Design review of a minibinder against a GFA family protein

The target was a GFA family protein from a Verrucomicrobiota bacterium.

Target sequence: MWPWWPDGLKSHSRRVLLRRDPLSCYRTNCHCGNCRRAIGAQSVAWVIVDRVNFVIEKGEPRRFRTDTEAWRTFCPTCGTSITYESDRRADQVDLTTGSLDTPGDFAPQSDTYADEKVEWVGLVERLS

Starting binder sequence: QPPFLSDNVDELSPEGRRLYEEYFAFLLAPREAGWFIYPTPEGKAANERAVAMKDAILELEAQ

Backbone model:
Amino acid sequence: MWPWWPDGLKSHSRRVLLRRDPLSCYRTNCHCGNCRRAIGAQSVAWVIVDRVNFVIEKGEPRRFRTDTEAWRTFCPTCGTSITYESDRRADQVDLTTGSLDTPGDFAPQSDTYADEKVEWVGLVERLS
Amino acid sequence: QPPFLSDNVDELSPEGRRLYEEYFAFLLAPREAGWFIYPTPEGKAANERAVAMKDAILELEAQ
């Protein structure tokens, strides 16, 4: 159980329901080589949320500065990758779907960088 | 519901764009790092300020 997750996106939905962008999240499966190598996976599912709606409530996460003008946040105790934060999208935070308490609630709706997909990996269906 | 302000910058009024640039710079600067999303009193205060700046842009653009 990860105490670092905001009461899931569920606690953000209480705040965000009071604001006009609370439900603004994109859900995508990224095939880019940078994500594959950084996570060690054939593709990585992300939940992309507004930065003002996301807070790490406990712990001492650590950061790694990428050579692509971004930060990756991870748990130094267990090694779990938590966020990706690009300078070009400073108002957004990408959350690793697999690290959430209820990842089944956040199925990807798209594939990003599909032109970099490993040939034996399938594409996600669009879910509503 | 519109997604992110960064997706719609070209649709902002001139004053809205100016406020957005201040907001974006704020989000970038104290964190070089996104430090305000971390569990510290300073991070919480920074998050609250970011919320206020975003709300000011949205209120301006709703007029």
């Amino acid at each position: 159980m990860w105490p670092w997750w905001p009461d899931g996106l569920k606690s953000h939905s209480r705040r965000v329901l009071l604001r006009r962008d609370p439900l603004s999240c994109y859900r995508t499966n990224c095939h880019c080589g940078n994500c594959r190598r950084a996570i060690g996976a054939q593709s990585v599912a992300w939940v992309i949320v507004d930065r003002v709606n996301f807070v790490i409530e406990k712990g001492e996460p650590r950061r790694f500065r990428t050579d692509t003008e971004a930060w990756r946040t991870f748990c130094p105790t267990c090694g779990t990758s938590i966020t990706y934060e690009s300078d070009r999208r400073a108002d957004q935070v990408d959350l690793t779907t697999g690290s959430l308490d209820t990842p089944g609630d956040f199925a990807p709706q798209s594939d990003t960088y599909a032109d970099e997909k490993v040939e034996w990996v399938g594409l996600v269906e669009r879910l509503s | 519901q519109p997604p992110f302000l960064s997706d719609n910058v070209d649709e902002l009024s001139p004053e809205g764009r100016r406020l957005y640039e201040e907001y974006f710079a704020f989000l970038l600067a104290p964190r070089e790092a996104g430090w305000f999303i971390y569990p510290t009193p300073e991070g919480k205060a920074a998050n609250e300020r970011a919320v206020a700046m975003k709300d000011a842009i949205l209120e301006l653009e709703a007029q």

All structures and binding effects described here came from computation, not measurement.

The first variant changed binder Pro3 to Ile and Leu27 to Lys. Pro3 had rested on target Tyr26, and Leu27 on target Ala90 and Asp91. With these edits, predicted affinity fell sharply. No reliable bound structure emerged. A charged lysine may have suited the small, nonpolar Ala90 poorly, but the two edits were not separated.

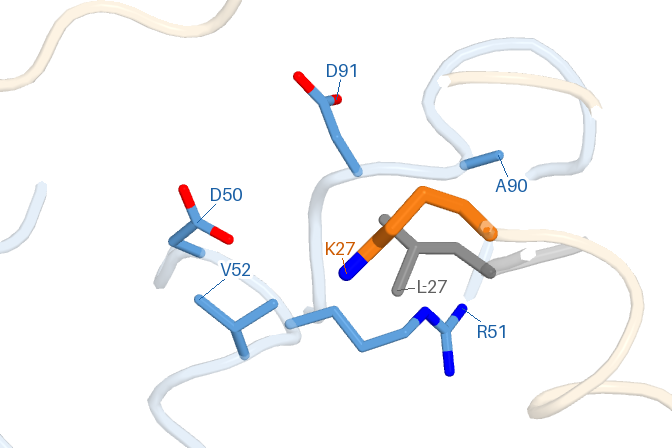
Binder Leu27 to Lys near target Ala90 and Asp91, with the old side chain gray, the new one orange and target residues blue. These views use one predicted model apiece and draw its polar contacts as dashes; a bond that most other predictions lack is treated as absent in the text.

The next variant changed binder Phe4 to Leu, Glu32 to Gln and Ala50 to Val. Phe4 had nestled among target Tyr26, Ile48, Val49, Asp50 and Gln92, while Glu32 grazed target Arg63 and Trp71, and Ala50 grazed target Val52. Computed affinity dropped far below that of the working design, still the starting sequence. The binder could not be placed with confidence, leaving the cause unresolved.

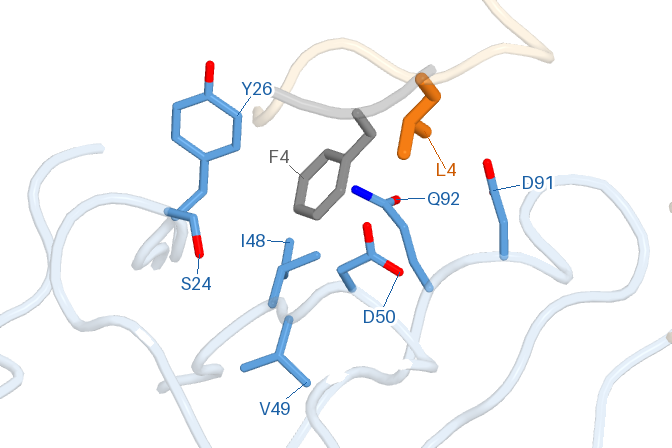
Binder Phe4 to Leu among target Tyr26, Ile48, Val49, Asp50 and Gln92.

Binder Phe4 to Trp, in that same pocket, came with Tyr23 to Asn, whose ring had brushed target Asp50, Val52 and Asp91. Introducing the pair greatly lowered predicted affinity. The pose was again uncertain. Tryptophan may have been too bulky, or the binder's second helix may have needed its tyrosine.

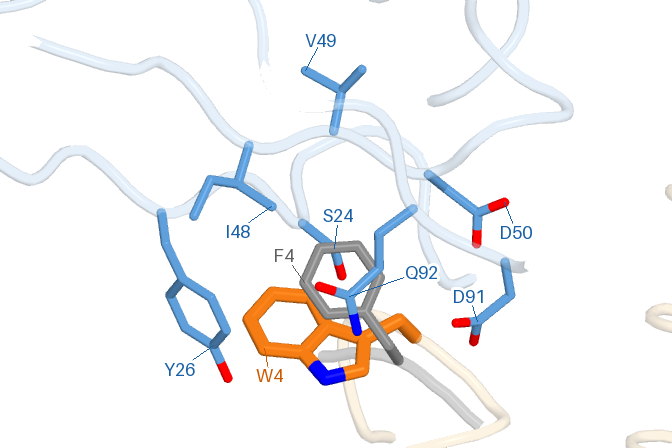
Binder Phe4 to Trp, overlaid on the earlier pose, near target Tyr26, Ile48 and Gln92.

Binder Phe24, which lay against target Ala90, and the lightly engaged Glu32 were both changed to Arg. Together they improved modelled binding, and this variant became the working design. Arg24 hydrogen-bonded to the backbone of target Asp87, while Arg32 found no stable partner. Binder Leu5 and Asp7 gained hydrogen bonds to target Asp91 and Gln92, respectively, though binder Arg31 lost its bond to target Arg63. Added positive charge plausibly suited this acidic region.

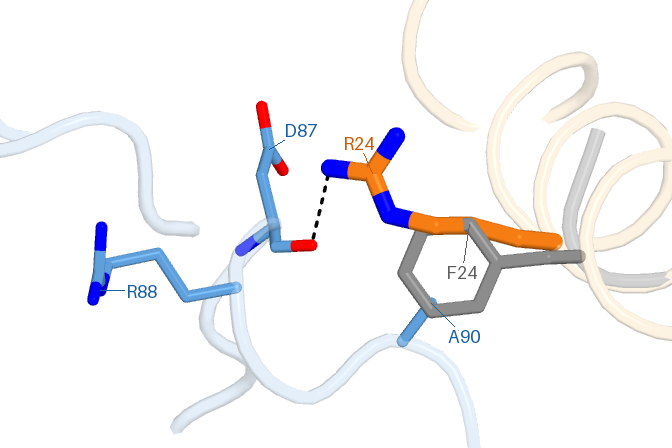
Binder Phe24 to Arg beside target Asp87, Arg88 and Ala90.

Another variant changed binder Tyr23 to Met, Arg24 to Trp and Pro39 to Arg. Tyr23 had made only glancing contacts, Arg24 had bonded to target Asp87, and Pro39 had leaned on target Glu57. Expected affinity fell steeply. With no trustworthy pose, losing the arginine's bond or the proline's rigidity remained only possible causes.

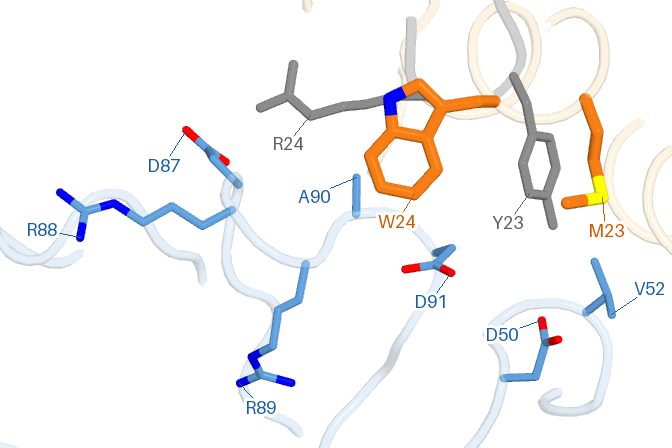
Binder Arg24 to Trp and Tyr23 to Met near target Asp50, Asp87, Ala90 and Asp91.

Binder Gln1 to Asn, Ile37 to Glu and Lys54 to Asn followed. Gln1 and Ile37 had skimmed target Leu23 and Ile56, respectively, and Lys54 had formed a salt bridge with target Asp50. Predicted affinity decreased relative to the working design. Asn1 reached target Tyr26, but Glu37 had no lasting contact and Asn54 scarcely met Asp50. The missing salt bridge was a likely cost.

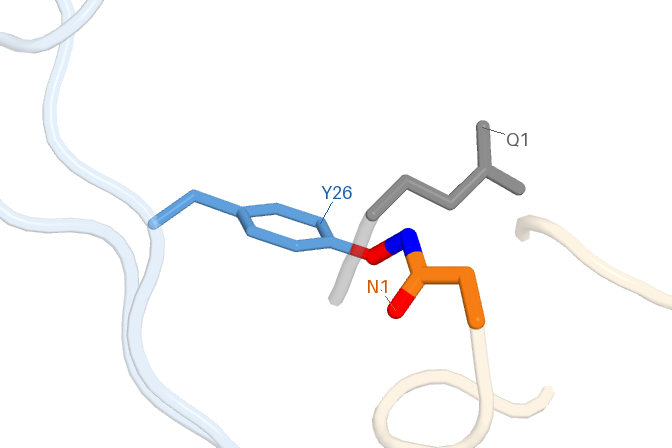
Binder Gln1 to Asn beside target Tyr26, with the old binder overlaid on the new pose.

Binder Phe4 to Tyr was paired with Ile37 to Ala. Phe4 now sat against target Ile48, Val49, Asp50 and Gln92, and Ile37 just reached target Ile56. These edits kept computed affinity about level and were not adopted. Tyr4 retained the packing and hydrogen-bonded to the backbone of Ile48 and Asp50. Ala37 settled against target Phe54, Val55 and Ile56, pairing backbones with Ile56. The new bonds may merely have repaid the cost of shedding water.

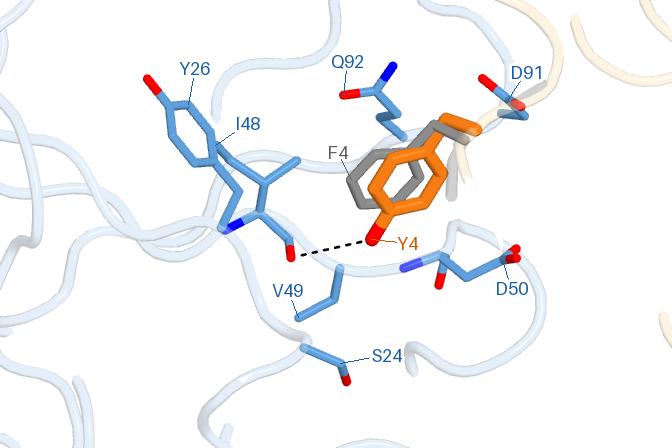
Binder Phe4 to Tyr among target Ile48, Val49, Asp50, Asp91 and Gln92.

Next came binder Leu28 to Glu and Asn47 to Leu. Leu28 had covered target Asp87 and Ala90, while Asn47 lay at the edge of target Arg51 and Val52. The combination impaired predicted binding. Leu47 packed against target Trp2 and Val52, but Glu28 largely lost its partners, perhaps repelled by Asp87.

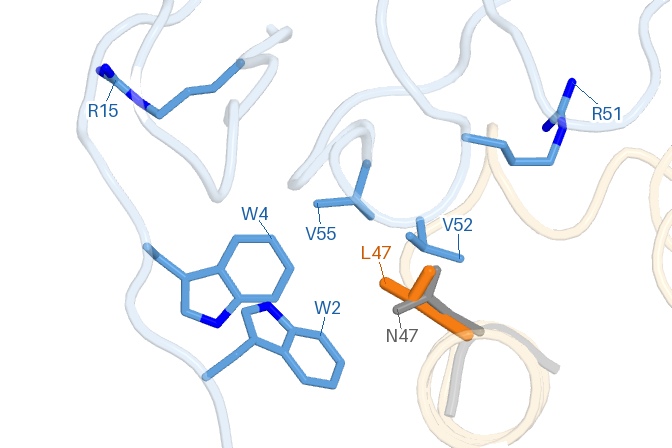
Binder Asn47 to Leu near target Trp2, Arg51 and Val52.

The following variant changed binder Phe4 to His in the pocket, Leu27 to Ile and Phe36 to Met. Leu27 had touched target Ala90 and Asp91 and bonded through its backbone to target Arg51, and Phe36 had grazed target Phe54 and Ile56. Modelled affinity fell a long way. His4 hydrogen-bonded to target Asp50 but left Ile48. Ile27 kept its packing without the backbone bond, and Met36 lay on target Arg51 and Val52. A more polar ring in the pocket and a beta-branched residue in the helix could both have hurt.

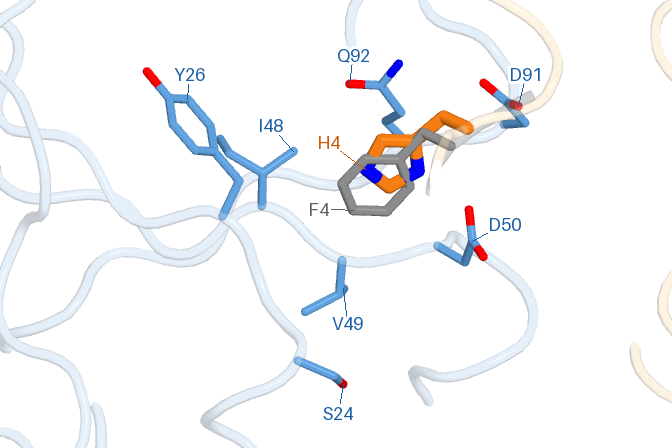
Binder Phe4 to His among target Ile48, Val49, Asp50 and Gln92.

Binder Asp7 to Leu came with Trp35 to Tyr and Ile37 to Tyr. Asp7 had hydrogen-bonded to target Gln92, Trp35 had no steady partner, and Ile37 skimmed target Ile56. Predicted affinity decreased against the working design. Tyr37 engaged target Phe54, Ile56 and Glu85, but Leu7 could not keep the hydrogen bond. The binder shifted, drawing its Phe4 away from target Ile48, Val49 and Asp50, which probably outweighed the gains.

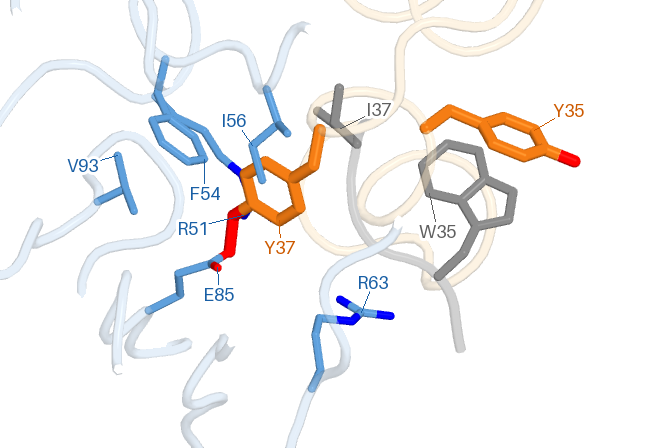
Binder Ile37 to Tyr and Trp35 to Tyr near target Phe54, Ile56 and Glu85.

Binder Phe4, Arg24 and Gly34 were then each changed to Tyr. They had, respectively, filled the pocket, bonded to target Asp87 and grazed target Arg63. Introducing the three lowered expected affinity greatly. Tyr4 touched target Tyr26, Ile48 and Gln92, Tyr24 bonded to the backbone of target Asp87, Arg88 and Ala90, and Tyr34 packed on Arg63. Binder Asp7 lost its bond to Gln92. These contacts hardly explained so large a drop, but since Tyr4 had been tolerated before, suspicion fell on losing arginine's charge or glycine's flexibility.

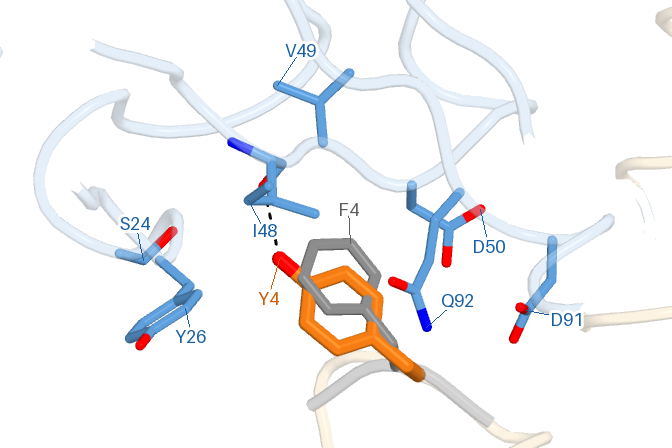
Binder Phe4 to Tyr near target Tyr26, Ile48 and Gln92.

Binder Phe4 to Ala, again in the pocket, accompanied Pro30 to His, a position without stable target contact. The pair impaired computed binding. Ala4 reached only target Gln92, His30 found no partner, and binder Ser6 lost its bond to Gln92. The emptied pocket was the likely cost. Yet a pose survived, so reduced size alone could not explain the Leu4 variant.

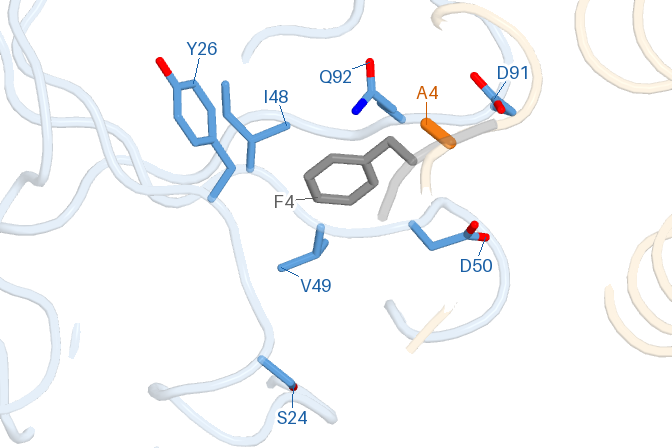
Binder Phe4 to Ala near target Ile48, Val49, Asp50 and Gln92.

Binder Leu5 to Ile and Ser6 to Gln altered the first helix. Both old residues had bonded through their backbones to target Asp91, and Ser6 had also touched target Arg89 and hydrogen-bonded through its side chain to Asp91 and Gln92. With these edits, predicted affinity fell. The backbone bonds survived, but Gln6 bonded instead to the backbone of target Arg88 and Ala90, and the pose moved. Glutamine was probably too long to copy serine's geometry.

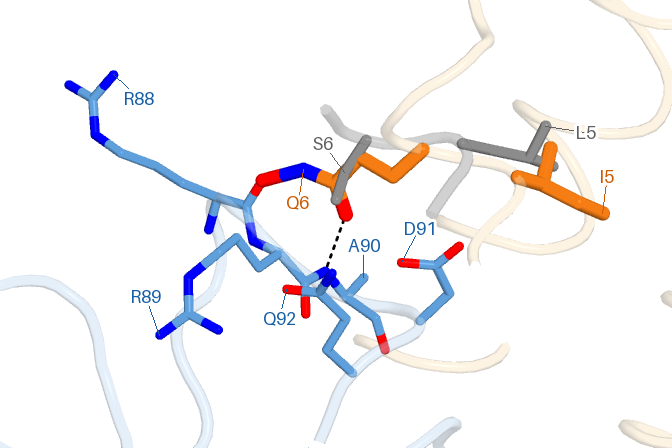
Binder Ser6 to Gln and Leu5 to Ile beside target Arg88, Arg89, Ala90, Asp91 and Gln92.

Binder Ser6, with those same partners, was next changed to Asp, and Pro3, now without steady contact, to Val. Modelled affinity decreased relative to the working design. Val3 only brushed target Asp50 and Asp91. Asp6 bonded to the backbone of target Ala90 and Asp91 but missed Gln92, and its negative charge close to Asp91 was probably unfavorable.

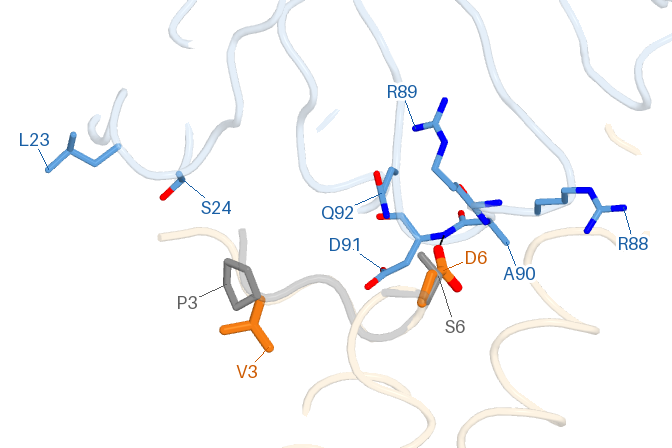
Binder Ser6 to Asp and Pro3 to Val near target Arg89, Ala90, Asp91 and Gln92.

Binder Pro30 to Ala, Ile37 to Leu and Asn47 to Lys came together. Pro30 had no steady partner, Ile37 skimmed target Ile56, and Asn47 grazed target Arg51 and Val52. Introducing them raised predicted affinity, giving a new working design. Leu37 packed against target Pro61 and Arg63, and the backbones of binder Arg31 and Arg32 bonded to Arg63. Ala30 stayed clear of the target, and Lys47 lightly touched target Arg19, Val52 and Val55. Leucine's packing and a more regular helix may have helped, though similar Arg63 bonds had appeared in the Ala4 variant.

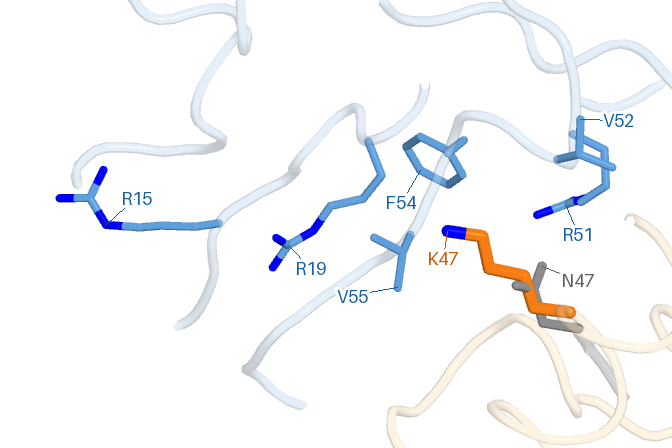
Binder Asn47 to Lys near target Arg19, Val52 and Val55.

Binder Pro3 to Arg and Trp35 to His replaced residues that lacked stable target contacts. The edits improved computed binding and were carried forward. Neither new residue held the target, but binder Pro2 settled onto target Ser24, Cys25 and Tyr26. Binder Arg31 lost both an unfavorable approach to target Arg51 and a salt bridge with target Glu85. The benefit appeared indirect.

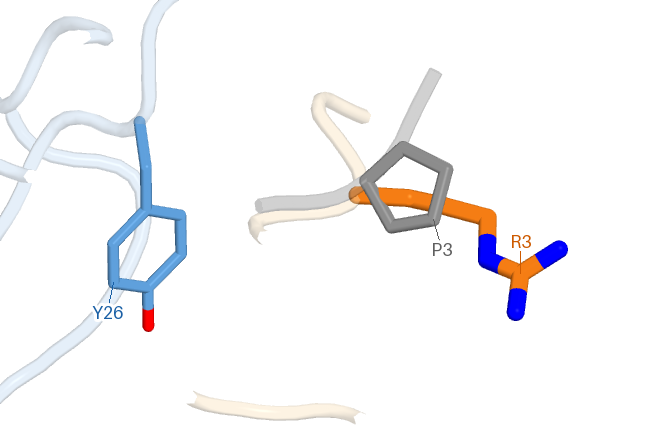
Binder Pro3 to Arg near target Tyr26.

Binder Gly34 to Gln and Phe36 to Trp changed residues that had grazed target Arg63 and lain on target Arg51, respectively. With this pair, predicted affinity fell. Gln34 packed on Arg63 and Trp36 stayed on Arg51. Binder Arg31 gained polar contacts, but binder Leu37 lost target Pro61. Replacing glycine or enlarging the ring may have distorted the loop.

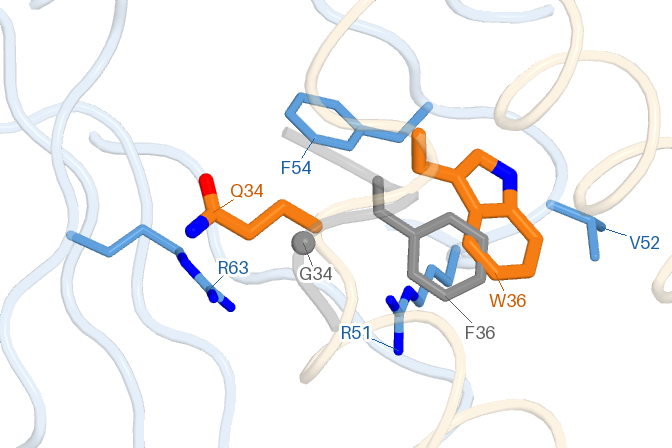
Binder Gly34 to Gln and Phe36 to Trp near target Arg51 and Arg63.

The best design overall carried Pro3 to Arg, Phe24 to Arg, Pro30 to Ala, Glu32 to Arg, Trp35 to His, Ile37 to Leu and Asn47 to Lys. It was predicted to bind far better than the start, with a confidently modelled interface.

Final binder sequence: QPRFLSDNVDELSPEGRRLYEEYRAFLLAARRAGHFLYPTPEGKAAKERAVAMKDAILELEAQ

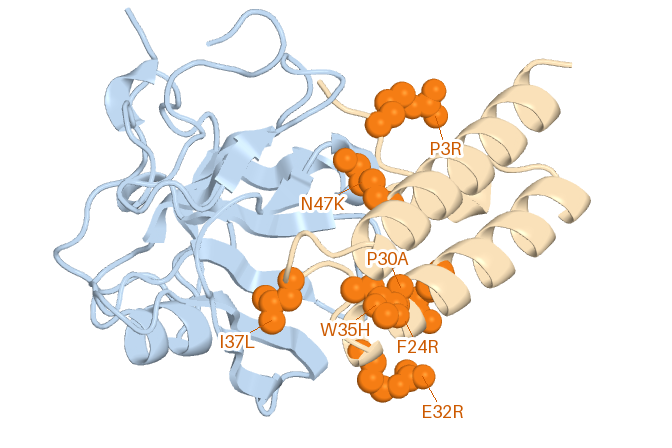
The final complex, with the target pale blue, the binder pale orange and side chains that differ from the start as orange spheres.

No edit was tested alone, so the preferences were inferred from combinations. The predictions favored phenylalanine at binder position 4, against target Ile48, Val49, Asp50 and Gln92, with tyrosine tolerated in one combination. They favored a short, neutral Ser6 bonding to target Asp91 and Gln92, supported by Asp7. Along the second helix, they favored Leu27 and Leu28 over target Ala90, with Arg24 and Arg31 toward target Asp87. Elsewhere on the binder they favored a flexible Gly34, Phe36 on target Arg51, Leu37 on target Pro61 and Arg63, Lys47 by target Val52, and a positive Lys54 opposite target Asp50. They disfavored acidic side chains beside target Asp87 or Asp91, a much smaller, larger or more polar side chain at binder position 4, and extra contacts gained at the expense of these anchors.